Designing a minibinder for ribosomal protein uL23

The surface this binder covers combines a helical patch, exposed strands and a neighboring loop, with lysines scattered among hydrophobic side chains. It belongs to the large ribosomal subunit protein uL23 from Bacillota.

Target sequence: MSARDIIVRPLVTEKTMKLQDSFNKVTFEVAKNANKVSVAQAIKEIYNIKVEGVNIVNVHPKKKRMGRYEGTTSAYKKAIVTLPEGASIDIFNSEK

The binder has 63 residues and meets this surface with two helices.

Starting binder sequence: GFEEIERDFFLFADELFEFVEDIIIDLKEGPDEDTIENIGLAMELHPHYLEMRAEYLAALAAQ

Structure prediction before any mutation:
Amino acid sequence: MSARDIIVRPLVTEKTMKLQDSFNKVTFEVAKNANKVSVAQAIKEIYNIKVEGVNIVNVHPKKKRMGRYEGTTSAYKKAIVTLPEGASIDIFNSEK
Amino acid sequence: GFEEIERDFFLFADELFEFVEDIIIDLKEGPDEDTIENIGLAMELHPHYLEMRAEYLAALAAQ
Repeated sequence: MSARDIIVRPLVTEKTMKLQDSFNKVTFEVAKNANKVSVAQAIKEIYNIKVEGVNIVNVHPKKKRMGRYEGTTSAYKKAIVTLPEGASIDIFNSEK
Repeated sequence: GFEEIERDFFLFADELFEFVEDIIIDLKEGPDEDTIENIGLAMELHPHYLEMRAEYLAALAAQ
């Protein structure tokens, strides 16, 4: 399993931007079988950064009503990665 | 402008609320070290929520 299989995509929201700006934490959607070790290694391979920590967040399914449709959001896993002081990941430009 | 302040506040608030909901589910189903760390992170974000809420309320009052 490659680093690109572990790290699915960066997540960019108001919350993730605050985490990045104030706490130097970058958020990614990760493979469902990812763990702290595999995420840390994947970030090292992709960005050449030795992370200080990884927070795994299991996003649970939730019922949502969308007009006349009712559905359940999918479960997925995300990882909030703490970068060392002075390190950064430019998720807007580095993804291009 | 006011529209951006309102949108940004409610988007952040909704996301923080969803994050807390996931933590609560984890607490009920079997907390682990990640659950405890995520509680800490939610607490660190609380002052920012209050700051954005204060900005929103001030902007609303100026309408």

Every structure and every shift in binding described here is a computed prediction, unchecked by experiment. Each mutant carries one swap in the binder and is compared with the baseline, meaning the best design so far.

1. Asp22, on the binder's first helix, rests against target Val59 and His60, hydrogen-bonds to the His60 backbone and forms a salt bridge with Lys62. Would you expect Asp22→Val to strengthen, weaken or preserve binding? It weakens it greatly, by this estimate. No reliable bound arrangement emerges, perhaps because valine cannot hydrogen-bond through its side chain and sits poorly in helices. The baseline stays.

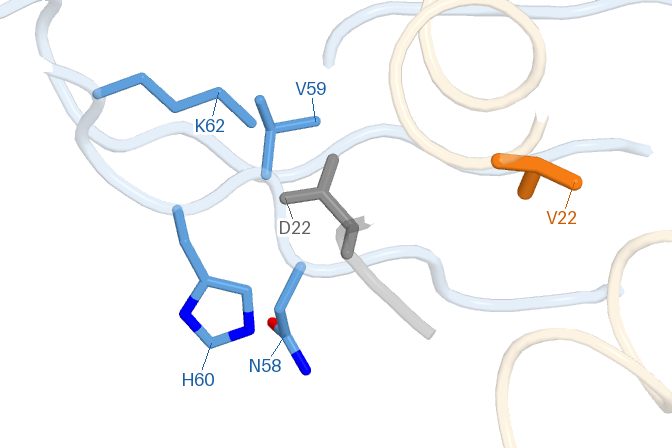
Asp22→Val laid onto the baseline pose, with the old side chain gray, the new one orange, and target Asn58, Val59, His60 and Lys62 blue. Only one of the repeated predictions is pictured each time, with dashes for its possible hydrogen bonds; the text follows the consensus of the predictions, so the two can differ.

2. Take the same aspartate, with its links to target Val59, His60 and Lys62. Does binding survive Asp22→Ser intact? Yes, it is predicted to stay about level, so the baseline stands. Serine hydrogen-bonds to the backbone of target Asn58 instead. Set beside valine, this suggests that a polar group able to reach the target's backbone matters more here than the charge.

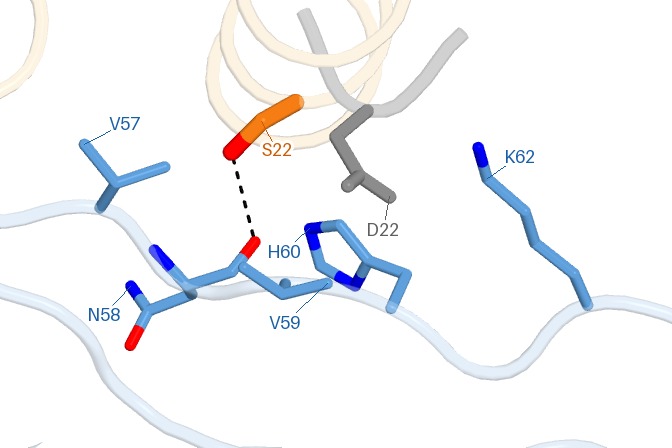
Asp22→Ser beside target Val57, Asn58, Val59, His60 and Lys62.

3. One turn along, binder Ile25 leans on target His60. How does Ile25→Asn change affinity? It probably lowers it, and isoleucine stays. Asparagine still touches His60, but binder Glu18 loses its salt bridge to target Lys62. A hydrophobic side chain may cover the histidine ring better and steady this end of the interface.

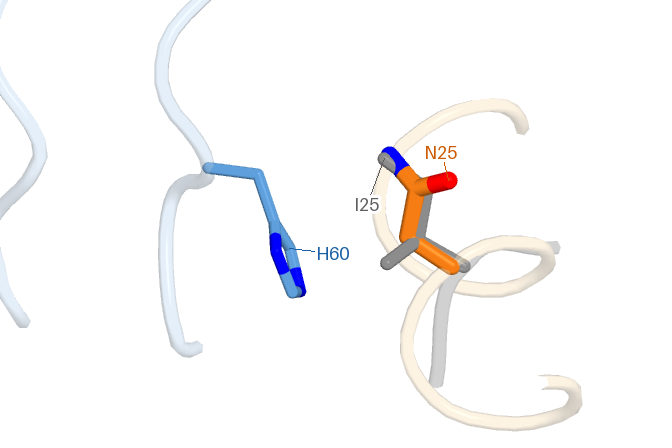
Ile25→Asn beside target His60.

4. On the second helix, binder Glu44 lies against target Phe23. If the binder carried Glu44→Asp, would it bind more strongly? No, modelled binding remains about the same, and the swap is not kept. Aspartate still reaches Phe23, and binder His48 now joins it, so the shorter side chain seems to suffice.

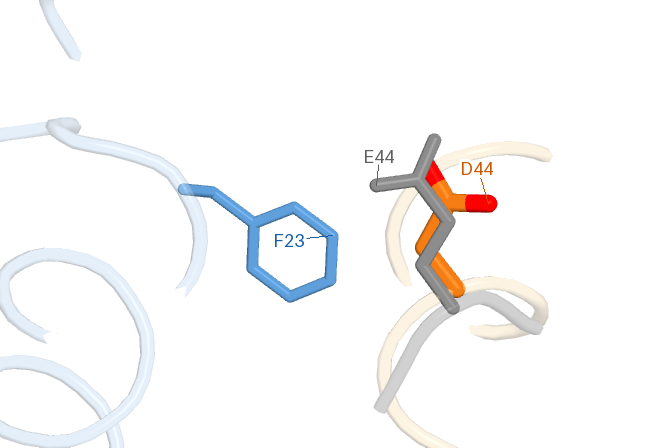
Glu44→Asp beside target Phe23.

5. Binder Asn38 hydrogen-bonds to target Asn55 and the backbone of Ile56. Does Asn38→Leu damage binding? It doesn't; predicted binding is stable, leaving the baseline in place. Leucine settles against target Asn55 and Val57, while binder Asp26 and Glu37 gain hydrogen bonds to target Asn58 and Asn55, respectively. These contacts plausibly offset the lost bonds.

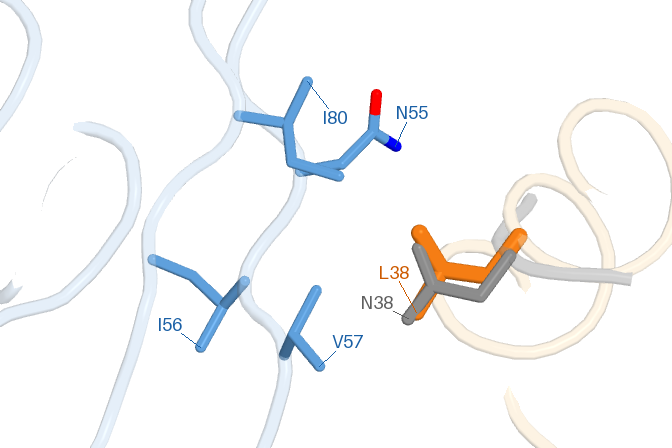
Asn38→Leu beside target Asn55, Ile56, Val57 and Ile80.

6. Binder Leu41 sits against target Lys25 and Ile80. What is your best estimate for Leu41→Met: stronger binding, weaker or preserved? Preserved, by this estimate, so leucine remains. Methionine holds both contacts and adds target Leu19 and Asn55. Its longer reach may be balanced by the cost of fixing a flexible side chain in place.

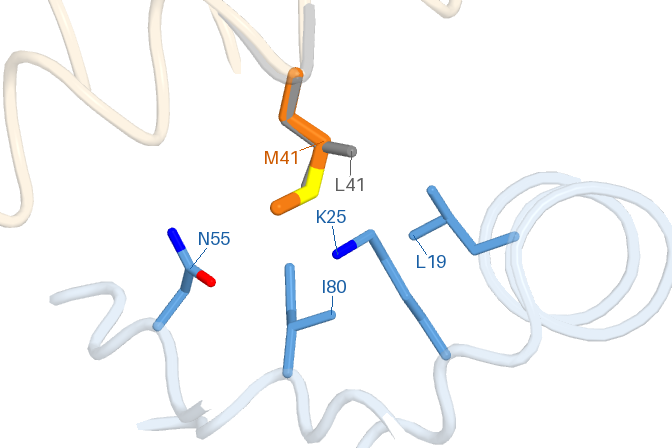
Leu41→Met among target Leu19, Lys25, Asn55 and Ile80.

7. Early in the second helix, binder Asp34 forms a salt bridge with target Lys36, touches Ile56 and hydrogen-bonds to its backbone. Does binding come through Asp34→Lys intact? Yes, the prediction is roughly unchanged, and so the baseline holds. Lysine still touches Ile56, and among other shifts, binder Glu15 trades a hydrogen bond to target Thr13 for a salt bridge to Lys78. The negative charge at position 34 appears dispensable.

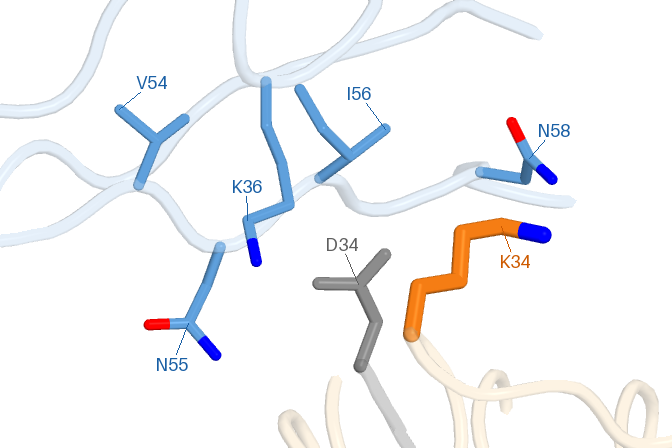
Asp34→Lys near target Lys36, Val54, Asn55, Ile56 and Asn58.

8. Binder Leu45, on the second helix, nestles against target Lys15 and Leu19. What does Leu45→Gln do to affinity? It is predicted to lower it sharply, and the swap is dropped. The mutant finds no dependable placement on the target. Glutamine is similar in size to leucine, so the likely trouble is a polar amide where hydrophobic packing used to be.

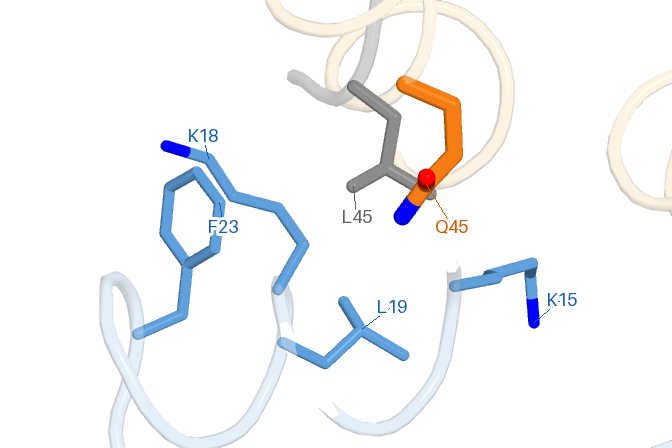
Leu45→Gln laid onto the baseline pose, near target Lys15, Lys18, Leu19 and Phe23.

9. A turn further on, binder His48 touches and hydrogen-bonds to target Lys18. Would His48→Asp make binding stronger? No, it is expected to stay about the same, and histidine remains. Aspartate only grazes target Lys18, Ser22 and Phe23, while binder Met52 comes into contact with Lys18. The acid may be too short to pair with that lysine from here.

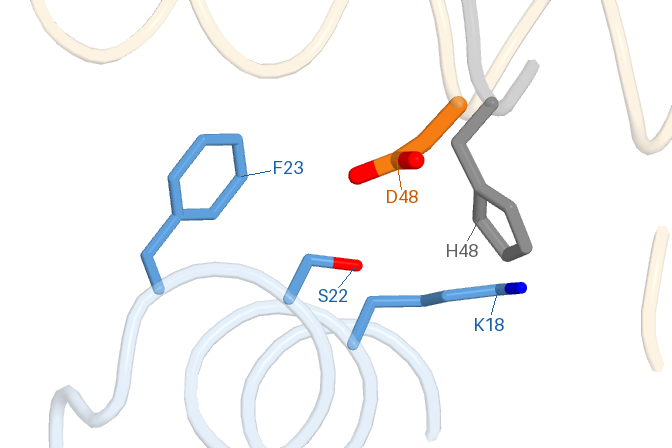
His48→Asp near target Lys18, Ser22 and Phe23.

10. Back on the first helix, binder Leu16 just brushes target Lys15. Does Leu16→Glu harm binding? It does; computed binding suffers, and the baseline stays. Yet glutamate contacts Lys15 and forms a salt bridge with it, as binder Phe12 loses touch with target Glu14 and Lys15. Perhaps leucine supports the binder's own packing, which a new ion pair cannot replace.

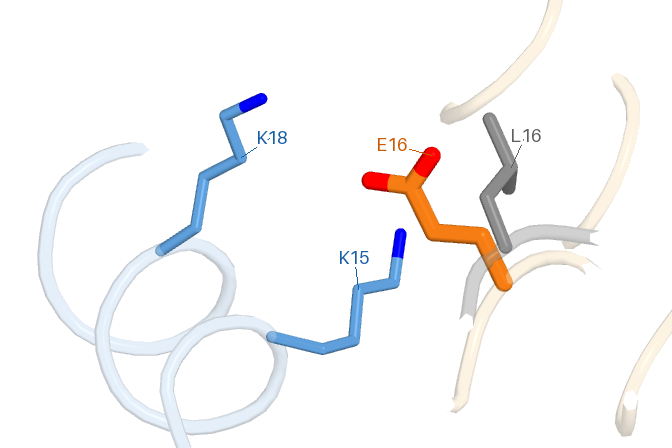
Leu16→Glu near target Lys15 and Lys18.

11. Return to binder Asn38 and its hydrogen bonds to target Asn55 and the Ile56 backbone. Would you judge that Asn38→Asp strengthens, weakens or preserves binding? It weakens it severely, by this estimate, so asparagine stays. No convincing complex is obtained. Since leucine is tolerated here, lost hydrogen bonds alone cannot be the explanation; burying a charge against the strand is the likelier cost.

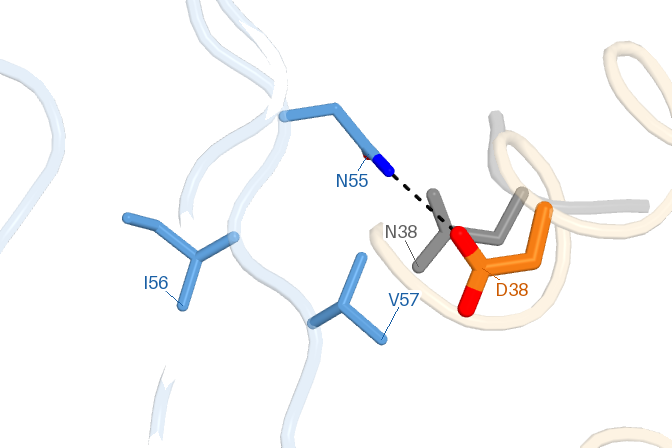
Asn38→Asp beside target Asn55, Ile56 and Val57.

12. Consider binder Asp34 again, paired with target Lys36 and bonded to the Ile56 backbone. Does binding survive Asp34→Leu intact? No, it is predicted to weaken greatly, and the swap is set aside. The mutant has no trustworthy bound structure to inspect. With aspartate and lysine both acceptable, this position may need a water-compatible tip, whatever the sign of its charge.

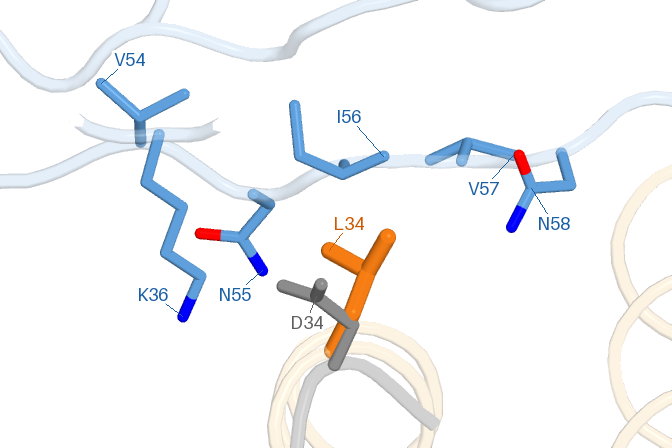
Asp34→Leu laid onto the baseline pose, near target Lys36 and Val54 through Asn58.

13. Binder Leu16, as before, makes only glancing contact with target Lys15. How does Leu16→Arg change affinity? It probably lowers it, so leucine is retained. Arginine finds no lasting partner on the target, and binder Glu15 loses its hydrogen bond to target Thr13. Both charges fare worse here, which points to the loss of hydrophobic character more than to repulsion.

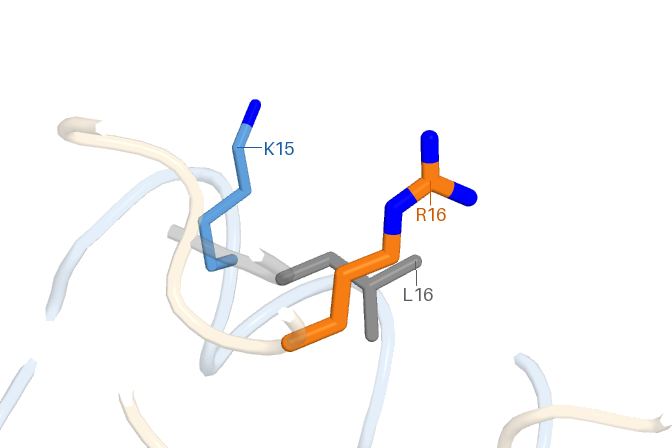
Leu16→Arg near target Lys15.

14. Look once more at binder Leu45, seated against target Lys15 and Leu19. If the binder carried Leu45→Ser, would binding get stronger? No, modelled binding becomes far weaker, and the baseline stands. As with glutamine, no reliable complex emerges. Two polar replacements of different sizes share this result, suggesting that the site needs nonpolar bulk.

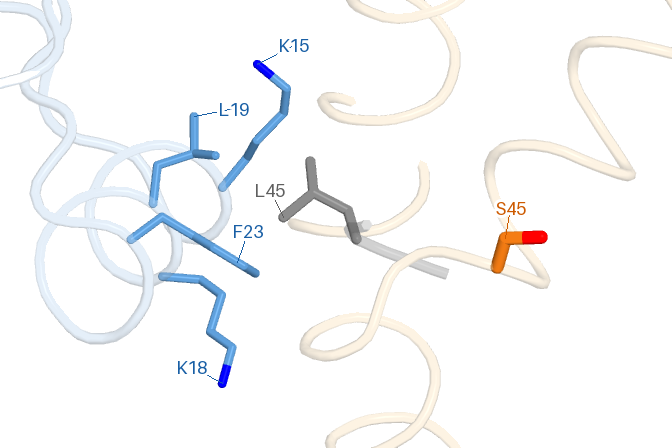
Leu45→Ser laid onto the baseline pose, near target Lys15, Lys18, Leu19 and Phe23.

15. Binder Met52, further along the second helix, has no consistent contact with the target. Does Met52→Glu damage binding? It doesn't; predicted binding improves, and this mutant becomes the baseline. Glutamate forms a salt bridge with target Lys18. Binder Arg7 and Glu15 also pair with target Glu14 and Lys78, respectively, and binder Asp8 no longer crowds the like-charged Glu14. Better charge matching probably accounts for the gain.

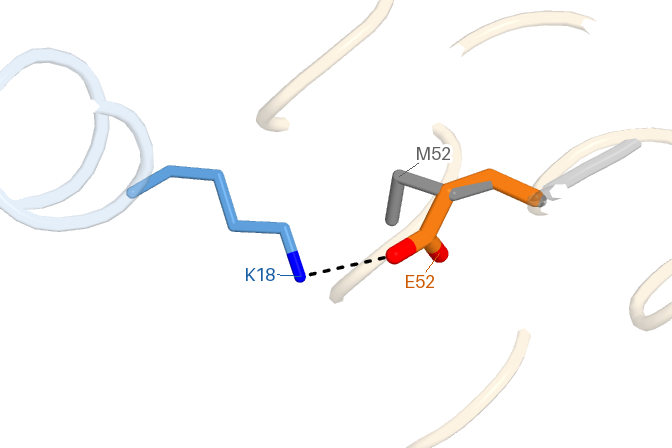
Met52→Glu near target Lys18, with the Met52 binder laid onto the mutant's pose.

16. In this baseline, Phe19 on the binder's first helix presses on target Val57. Do you expect Phe19→Leu to strengthen, weaken or preserve binding? It strengthens it, by this estimate, and the swap is carried forward with Glu52. Leucine keeps the Val57 contact, while binder Glu44 gains a salt bridge to target Lys25. The smaller hydrophobic side chain may let the helices seat more comfortably.

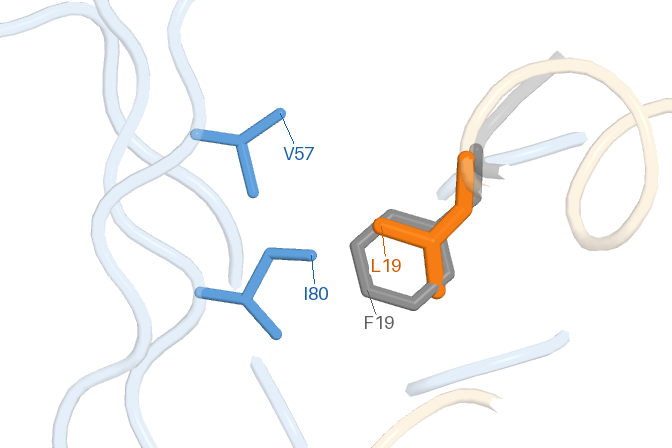
Phe19→Leu near target Val57 and Ile80.

17. Binder Phe12, also on the first helix, now lies against target Lys18 and Phe23. Does binding survive Phe12→Leu intact? Yes, and it is predicted to improve, so this swap joins the baseline. Leucine keeps both partners, and target Lys15 gains a contact with binder Leu11 and a salt bridge with binder Glu18. Other contacts disappear, including binder Asp8's salt bridge to target Lys18. Reduced bulk may improve the fit, though the contacts alone do not settle why.

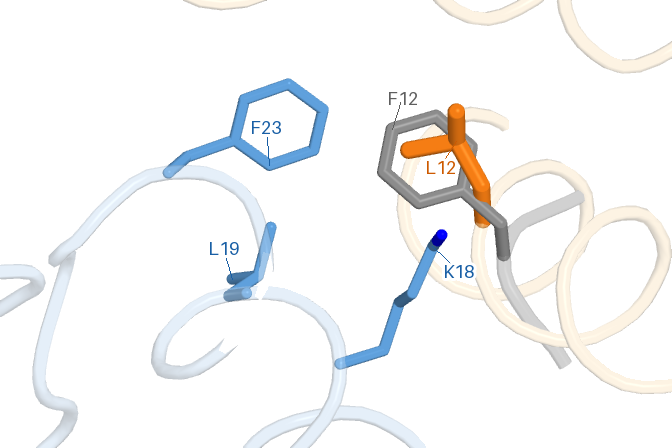
Phe12→Leu near target Lys18, Leu19 and Phe23.

The best design of the series combines Met52→Glu, Phe19→Leu and Phe12→Leu, and its predicted binding is far better than that of the starting binder.

Final binder sequence: GFEEIERDFFLLADELFELVEDIIIDLKEGPDEDTIENIGLAMELHPHYLEERAEYLAALAAQ

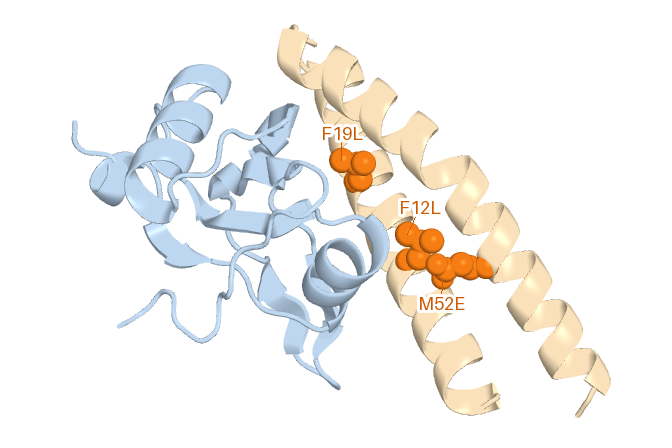
The whole final complex, with the target pale blue, the binder pale orange, and binder Leu12, Leu19 and Glu52 as orange spheres.

So what does this target want from a binder? The predictions favor hydrophobic side chains of moderate size: leucine over phenylalanine at binder positions 12 and 19, facing target Phe23 and Val57, leucine at 45 on the helical patch, and isoleucine at 25 against target His60. Binder position 41 accepts leucine or methionine. Around these, they favor acids that reach the target's lysines, most clearly binder Glu52 opposite target Lys18.

Along the target's strand and loop, the predictions favor aspartate or serine at binder position 22, an uncharged asparagine or leucine at 38, and aspartate or lysine at 34. They argue most strongly against valine at 22, leucine at 34, aspartate at 38 and polar side chains at 45. They also disfavor asparagine at 25 and either charge in place of binder Leu16, even one that makes a salt bridge.